# Side-chain changes in a minibinder for acyl-CoA thioester hydrolase

The target is an acyl-CoA thioester hydrolase from Gammaproteobacteria.

Target sequence: MSTLPPTRGPASLDALQALYPMIVARKVQWGDMDALSHVNNVTYFRYLEDVRLGVMEQLGIFPRLFHEGTGLVIADASCRYKAPVVYPDTLHIGVRVTLLGEDKIVFHYALFSEHMQRVAAEAETTQVCVSPQTGRKVAMPAWFREALAALT

Starting binder sequence: MSLIEQSRQEALRRLEEAGISSDAIGRISISAWREDGEIVIEVRFFAFDGRLLYRSVFRFPDR

In silico complex, binder last:
Amino acid sequence: MSTLPPTRGPASLDALQALYPMIVARKVQWGDMDALSHVNNVTYFRYLEDVRLGVMEQLGIFPRLFHEGTGLVIADASCRYKAPVVYPDTLHIGVRVTLLGEDKIVFHYALFSEHMQRVAAEAETTQVCVSPQTGRKVAMPAWFREALAALT
Amino acid sequence: MSLIEQSRQEALRRLEEAGISSDAIGRISISAWREDGEIVIEVRFFAFDGRLLYRSVFRFPDR
Repeated sequence: MSTLPPTRGPASLDALQALYPMIVARKVQWGDMDALSHVNNVTYFRYLEDVRLGVMEQLGIFPRLFHEGTGLVIADASCRYKAPVVYPDTLHIGVRVTLLGEDKIVFHYALFSEHMQRVAAEAETTQVCVSPQTGRKVAMPAWFREALAALT
Repeated sequence: MSLIEQSRQEALRRLEEAGISSDAIGRISISAWREDGEIVIEVRFFAFDGRLLYRSVFRFPDR
């Protein structure tokens, strides 16, 4: 079973807000489009990175996490493309997280197109807490887990 | 530029050189792990129907 709820996803920004505790808006730039006049599929990963870093900063996690000696590495990333996005547009990117075990954070993203009034892409990235010195997995600090609770 | 970003960009270049249009990509999956003193990054491109279009594996020294 690939999904539990009906498969269409949110049809409005309000519906997106009901499913995602944080939404970040990003204007689509003319330069984000390839020669075929759509946002390049590779560009979506840059959007995800920018949003993730911004969320971590907004929650007070970065740079404190790194200064206190916990690193993050990406173990997995995936993006599913549902509809082409064209300039001009604004993407409203819904963010929520799942905390797995003691060391993993899964970010879930839904990229809602204002122009099309639909989700254009969905994505996940898995971050693992590591020692920057050894690269081995370490437990998520309690304060980090608590800061992320707002996105669960 | 991160190793994941470098790998994704190079994998896309190789896919296009192989004659596969990037518009055919319905999903991109990237996995990264450590193996024998290396960082290994696997990039997979899937069609909209889930068929694997192209796969690249990259290895970098872990230091």

Every structure and binding outcome described here is a computational prediction, not a measurement.

## 1. Design A32E

What does glutamate do in place of Ala32, on the binder's first strand? A32E is predicted to weaken binding. Both residues make a backbone hydrogen bond with target Ala75, so the contacts do not explain the loss. A charge may be unwelcome beside that nonpolar residue. The starting binder remains the parent sequence, on which the next change is made.

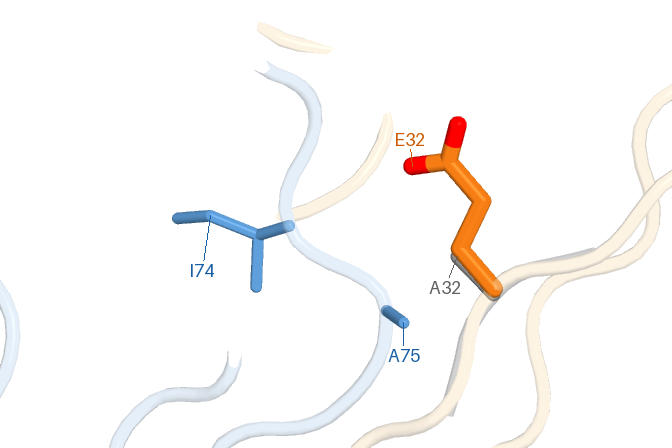
A32E near target Ile74 and Ala75, with the old side chain gray, the new one orange and target residues blue. Only one of the repeated predictions is pictured each time, with dashes for its possible hydrogen bonds; the description keeps to bonds found in a majority of the models.

## 2. Design R27W

How does tryptophan compare with Arg27, on the same binder strand? R27W is predicted to weaken binding greatly. Arginine lies against target Arg80 despite their like charges, whereas the tryptophan design has no reliable placement on the target. A rigid ring may be unable to follow the surface as a flexible arginine does.

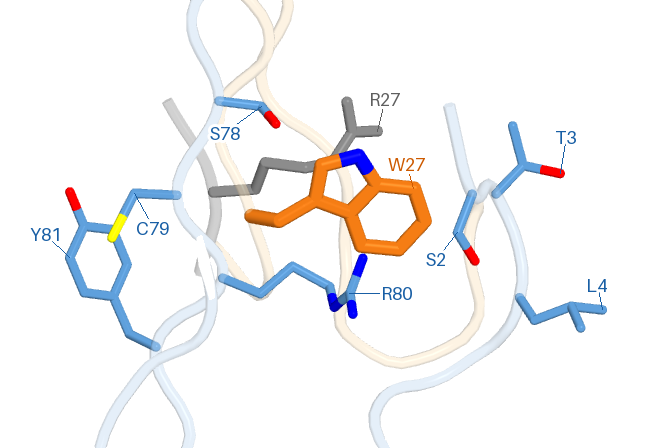
R27W with target Ser2 to Leu4 and Ser78 to Tyr81.

## 3. Design R27N

What if binder Arg27 becomes a small, polar asparagine? R27N brings a large predicted weakening of binding. The binder cannot be positioned with confidence, so there are no new contacts to interpret. Asparagine may be too short to reproduce arginine's fit against target Arg80, and Arg27 stays.

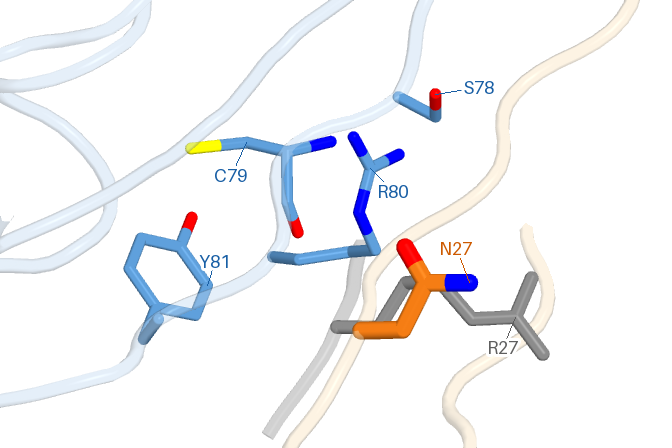
R27N beside target Ser78, Cys79, Arg80 and Tyr81.

## 4. Design A32V

How does valine fare at binder position 32? A32V is predicted to strengthen binding. Val32 keeps the backbone hydrogen bond with target Ala75 and also nestles against that residue. Its branched, nonpolar side chain suits a strand, and the added packing plausibly outweighs a contact lost between binder Leu12 and target Val42. This design becomes the parent sequence.

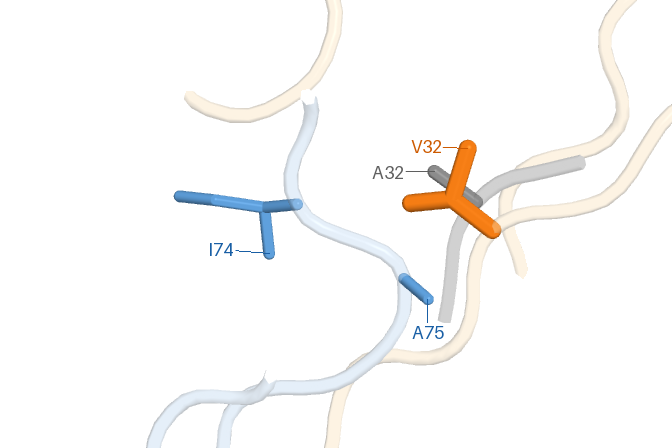
A32V next to target Ile74 and Ala75.

## 5. Design I25F

What happens when Ile25, in a binder loop, becomes phenylalanine? Binding is predicted to weaken sharply with I25F. In the parent sequence, isoleucine only grazes target Asn41 and Tyr81, yet the new design finds no dependable bound arrangement. Such light contact does not explain the loss, though the loop may need isoleucine's shape. The change is dropped.

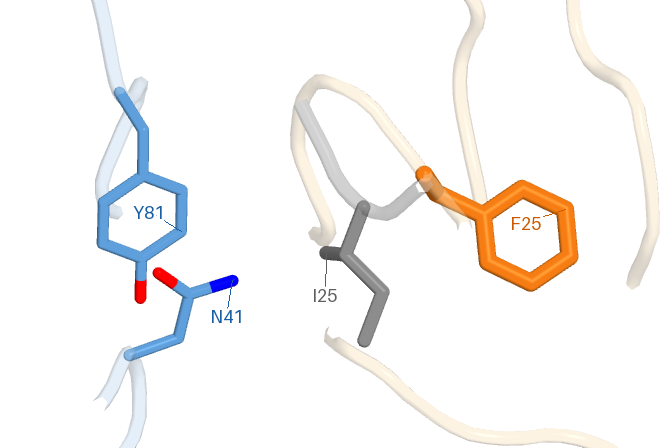
I25F laid onto the parent's pose, near target Asn41 and Tyr81.

## 6. Design I30V

What comes of shortening Ile30, on the binder's first strand, to valine? I30V is predicted to strengthen binding. The residue gives up its contact with target Phe45 but keeps its backbone hydrogen bond with target Ala77. Elsewhere, binder Leu12 regains target Val42, and binder Ile25 settles against target Tyr81. The smaller side chain may let its neighbours sit closer. I30V joins A32V in the parent sequence.

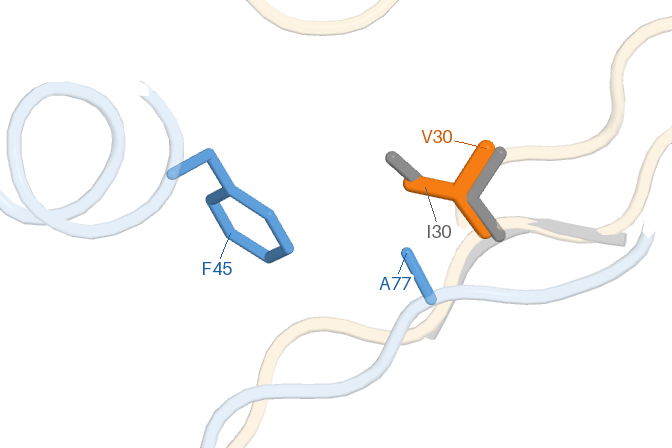
I30V with target Phe45 and Ala77.

## 7. Design R27M

How does methionine serve in place of binder Arg27? R27M is predicted to weaken binding severely. The parent's contact with target Arg80 gives way to an uncertain placement of the whole binder. Methionine is long and flexible, so those traits alone seem insufficient. Arginine's flat guanidinium group, which can stack on another arginine, may be what all three replacements lack. Arg27 is retained.

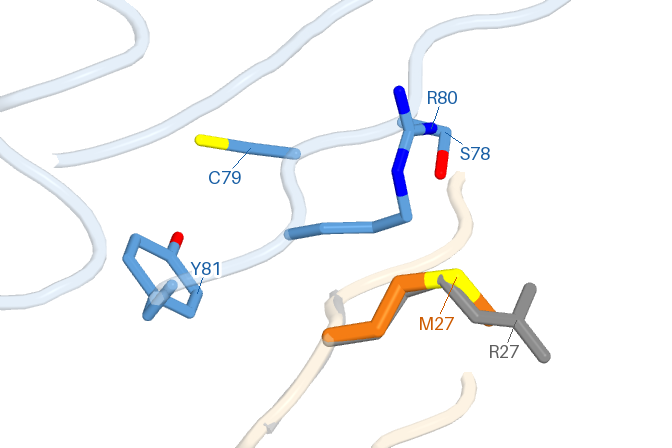
R27M overlaid on the parent's pose, beside target Ser78 to Tyr81.

## 8. Design I25E

What is the effect of glutamate at binder position 25? I25E is predicted to make binding far weaker. Ile25 now rests on the ring of target Tyr81, while the glutamate design yields no trustworthy complex. A charged group is probably a poor substitute in that nonpolar contact, and the phenylalanine result suggests that shape matters too. The parent sequence stands.

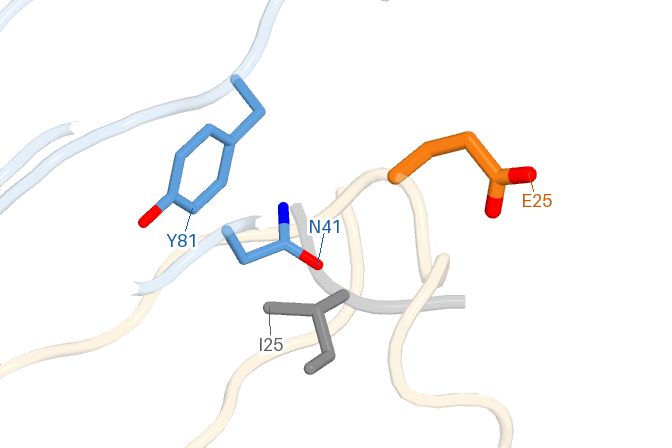
I25E placed on the parent's pose, with target Asn41 and Tyr81.

## 9. Design I28Q

What follows when Ile28, on the binder's first strand, becomes glutamine? A large weakening of binding is predicted for I28Q. Isoleucine fits against target Asn41, Phe45 and Tyr81, while its backbone hydrogen bonds with target Ser78 and Cys79.

Glutamine loses the Asn41 contact and the Ser78 bond, keeps the rest and adds a hydrogen bond to Tyr81. Binder Ser29 also gains contact with target Ser78. These additions apparently cannot repay the cost of putting a polar amide among aromatic rings, and Ile28 stays.

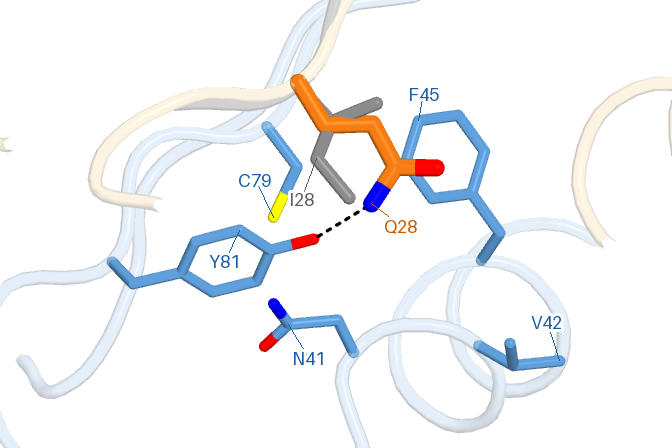
I28Q among target Asn41, Val42, Phe45, Cys79 and Tyr81.

## 10. Design I28W

How does tryptophan fare at binder position 28? I28W is predicted to weaken binding greatly. No convincing binding arrangement replaces isoleucine's fit against target Asn41, Phe45 and Tyr81. Although aromatic rings often pack well together, this space probably cannot hold tryptophan while the binder and target strands stay paired. The change is set aside.

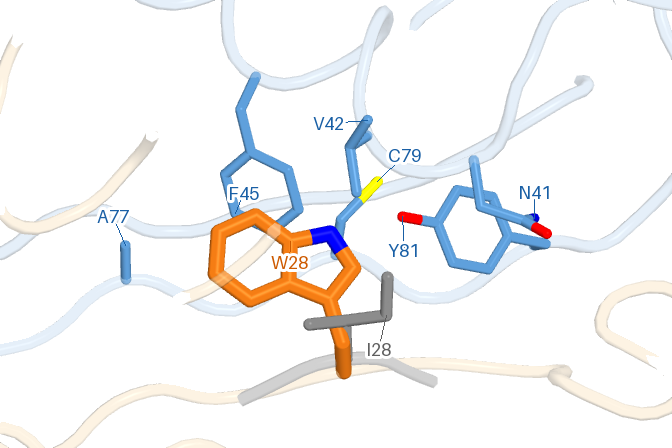
I28W laid onto the parent's pose, with target Asn41, Phe45, Ala77 and Tyr81.

## 11. Design I28G

What if binder Ile28 becomes glycine? With I28G, predicted binding weakens steeply. The binder's position on the target becomes uncertain. Glycine has no side chain to offer target Phe45 and Tyr81, and its flexibility may also loosen the strand that bonds to target Cys79. The parent sequence is unchanged.

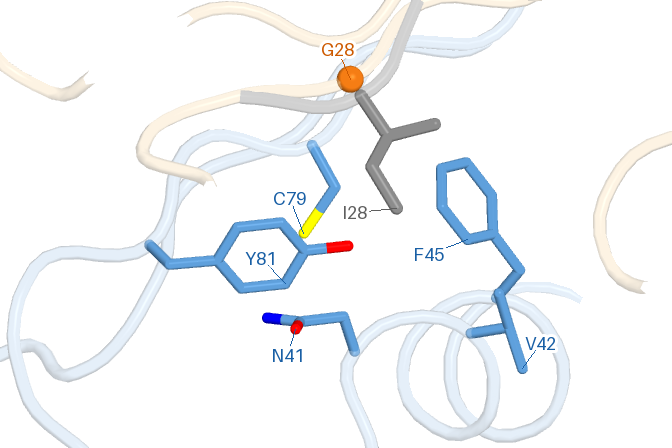
I28G overlaid on the parent's pose, near target Asn41, Phe45, Cys79 and Tyr81.

## 12. Design S31Y

What does tyrosine do in place of Ser31, on the binder's first strand? S31Y is predicted to weaken binding by a wide margin. Serine hydrogen bonds to target Asp76, but the tyrosine design cannot be placed reliably. Tyrosine also has a hydroxyl, though its ring probably holds it too far out to make the same bond. Ser31 is kept.

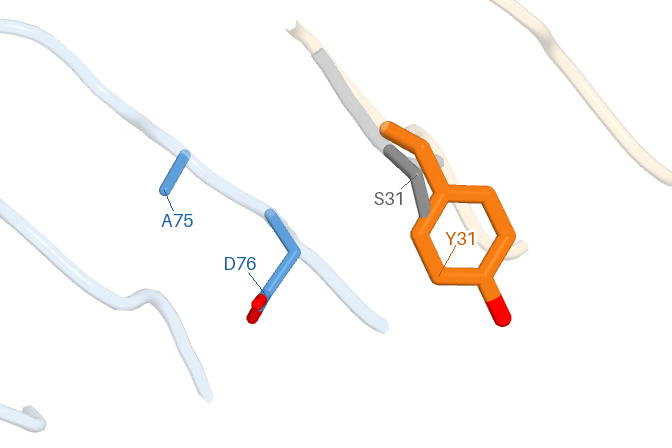
S31Y beside target Ala75 and Asp76.

## 13. Design I28V

How does the binder respond to valine in place of Ile28? Binding is predicted to weaken greatly with I28V. Valine still touches target Phe45 and Tyr81 and keeps the hydrogen bonds with target Ser78 and Cys79. It no longer reaches target Asn41, however, and binder Leu12 loses target Val42. The same shortening that is favored at position 30 seems to leave this site underfilled, so Ile28 remains.

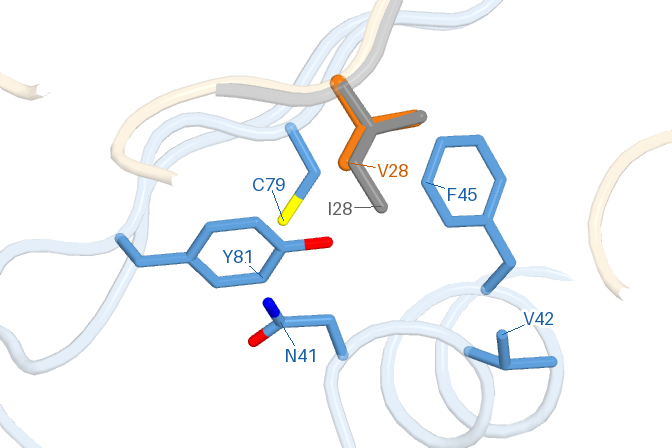
I28V amid target Asn41, Val42, Phe45, Cys79 and Tyr81.

## 14. Design S29V

What happens when Ser29, on the binder's first strand, becomes valine? S29V is predicted to weaken binding sharply. Serine only brushes target Ala77 and Ser78, whereas valine makes fuller contact with Ser78. That contact does not by itself explain the loss, although the branched side chain may crowd the paired strands. The change is not carried forward.

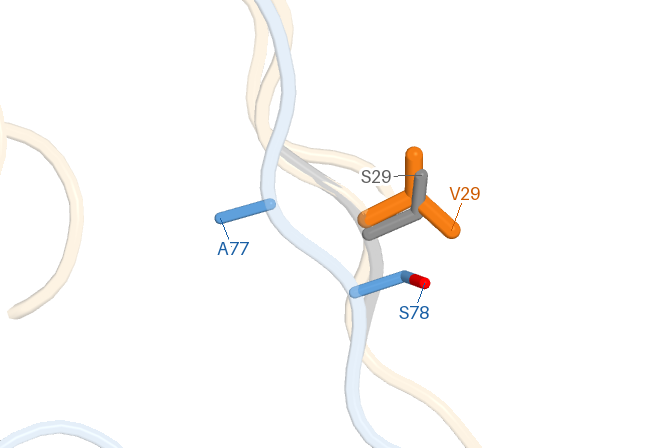
S29V next to target Ala77 and Ser78.

## 15. Design I25F

How does phenylalanine at binder position 25 fare now that the parent sequence carries Val30? I25F is again predicted to weaken binding greatly. This time it replaces an isoleucine seated against target Tyr81, and once more no dependable complex emerges. The agreement across both backgrounds suggests that the ring fits this loop position poorly. Ile25 stays.

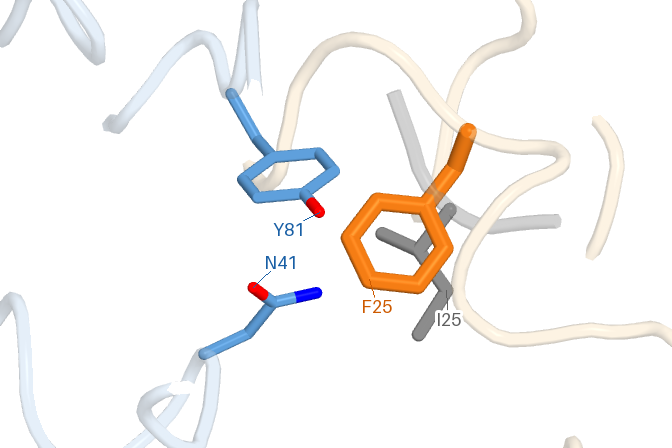
I25F with target Asn41 and Tyr81.

## 16. Design I28Y

What does tyrosine do at binder position 28? For I28Y, the prediction is much weaker binding. Isoleucine's contacts with target Asn41, Phe45 and Tyr81 give way to an unresolved placement. Larger, smaller and polar replacements all fare badly here, which points to a need for isoleucine's particular size and nonpolar shape. The parent sequence holds.

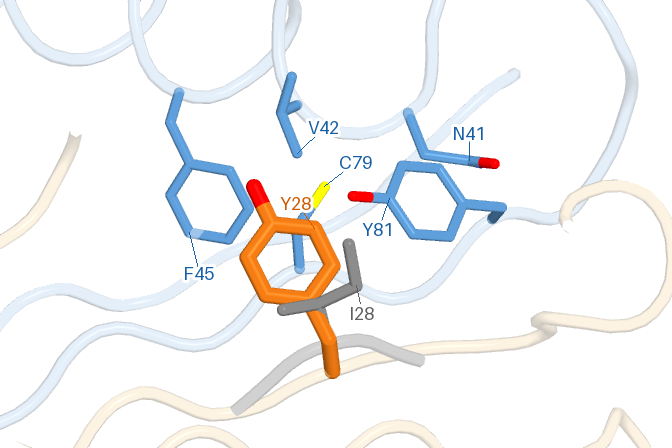
I28Y placed on the parent's pose, among target Asn41, Phe45, Cys79 and Tyr81.

## 17. Design S31W

What if binder Ser31 becomes tryptophan? S31W is predicted to weaken binding severely. The hydroxyl that bonds to target Asp76 is gone, and the binder has no well-defined position. As with tyrosine, a bulky ring seems unable to stand in for a short polar side chain. The change is discarded.

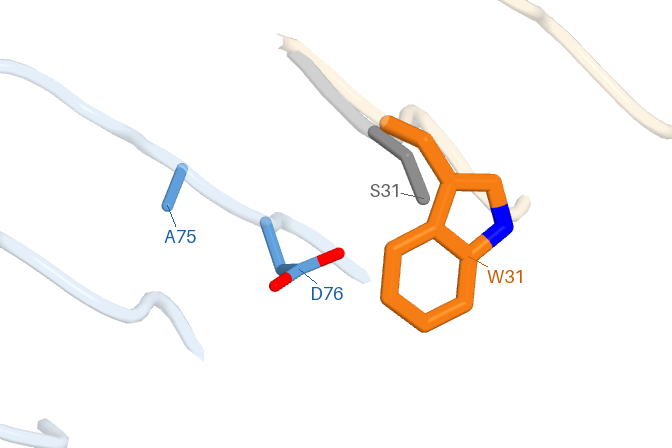
S31W laid onto the parent's pose, near target Ala75 and Asp76.

## 18. Design R8L

How does leucine compare with Arg8, on the binder's helix? R8L is predicted to strengthen binding greatly. In the parent sequence, arginine leans on target Phe45, while leucine covers both Phe45 and Val42. Binder Val30 also comes to rest against target Ala77. Leucine probably suits this nonpolar patch of target helix because it shields it from water without burying a charge. R8L enters the parent sequence.

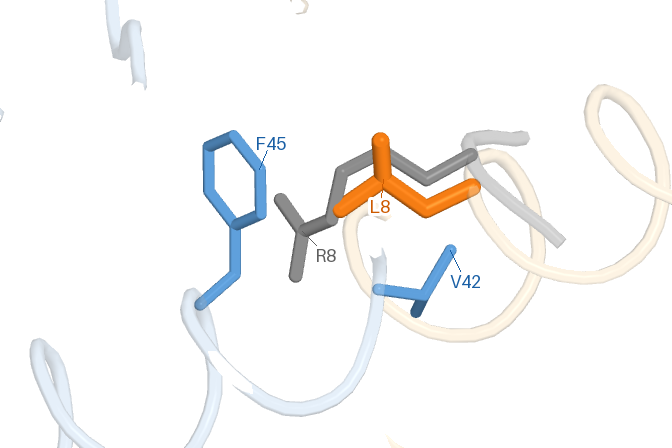
R8L beside target Val42 and Phe45.

## 19. Design S29A

What is the effect of alanine at binder position 29? S29A is predicted to leave binding about the same. Like serine, alanine only skims target Ala77 and Ser78. Taken with the valine result, this suggests that small size matters more here than the hydroxyl. The parent sequence keeps Ser29.

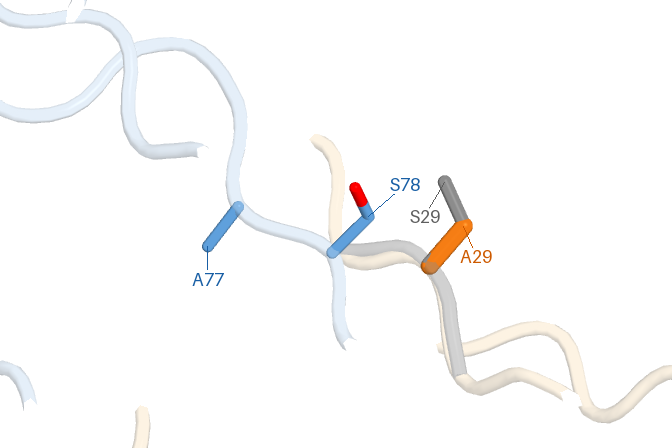
S29A with target Ala77 and Ser78.

## The best design and what the target wants

Design 18 is the best overall. It combines R8L, I30V and A32V and is predicted to bind far more strongly than the starting binder, with a confidently modelled interface.

Final binder sequence: MSLIEQSLQEALRRLEEAGISSDAIGRISVSVWREDGEIVIEVRFFAFDGRLLYRSVFRFPDR

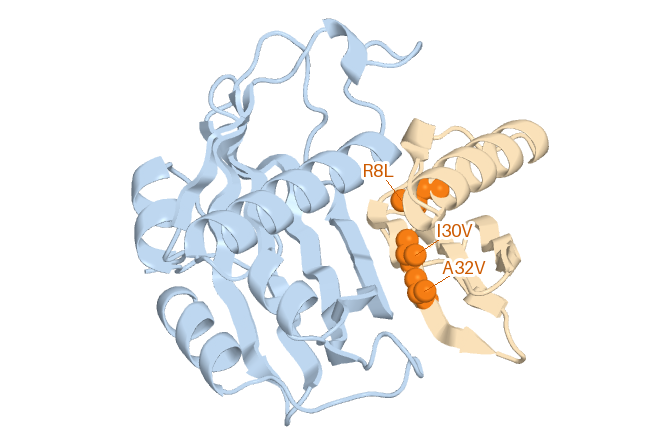
The whole final complex, with the target pale blue, the binder pale orange and the side chains changed by R8L, I30V and A32V as orange spheres.

The predictions favor a binder strand that pairs with the target's strand, with backbone hydrogen bonds from binder Gly26, Ile28, Val30 and Val32 to target Tyr81, Cys79, Ala77 and Ala75, respectively. Binder position 28 prefers isoleucine against target Asn41, Phe45 and Tyr81, while positions 30 and 32 prefer valine. On the strand's other face, the favored residues are Arg27 against target Arg80, a small serine or alanine at 29, and Ser31 bonded to target Asp76. In the preceding binder loop, Ile25 is preferred against target Tyr81.

On the binder's helix, the predictions favor a nonpolar Leu8 over target Val42 and Phe45. The final model also has binder Ile4 on target Ile74, binder Leu12 on target Val42, a salt bridge from binder Glu5 to target Arg46, and a hydrogen bond from binder Asp23 to target His38, though no design tests these positions.

The predictions disfavor aromatic rings at binder positions 25, 27, 28 and 31, glutamate at 25 or 32, and valine at 29. They also advise against even modest substitutes for binder Arg27 and Ile28, such as methionine and valine, respectively.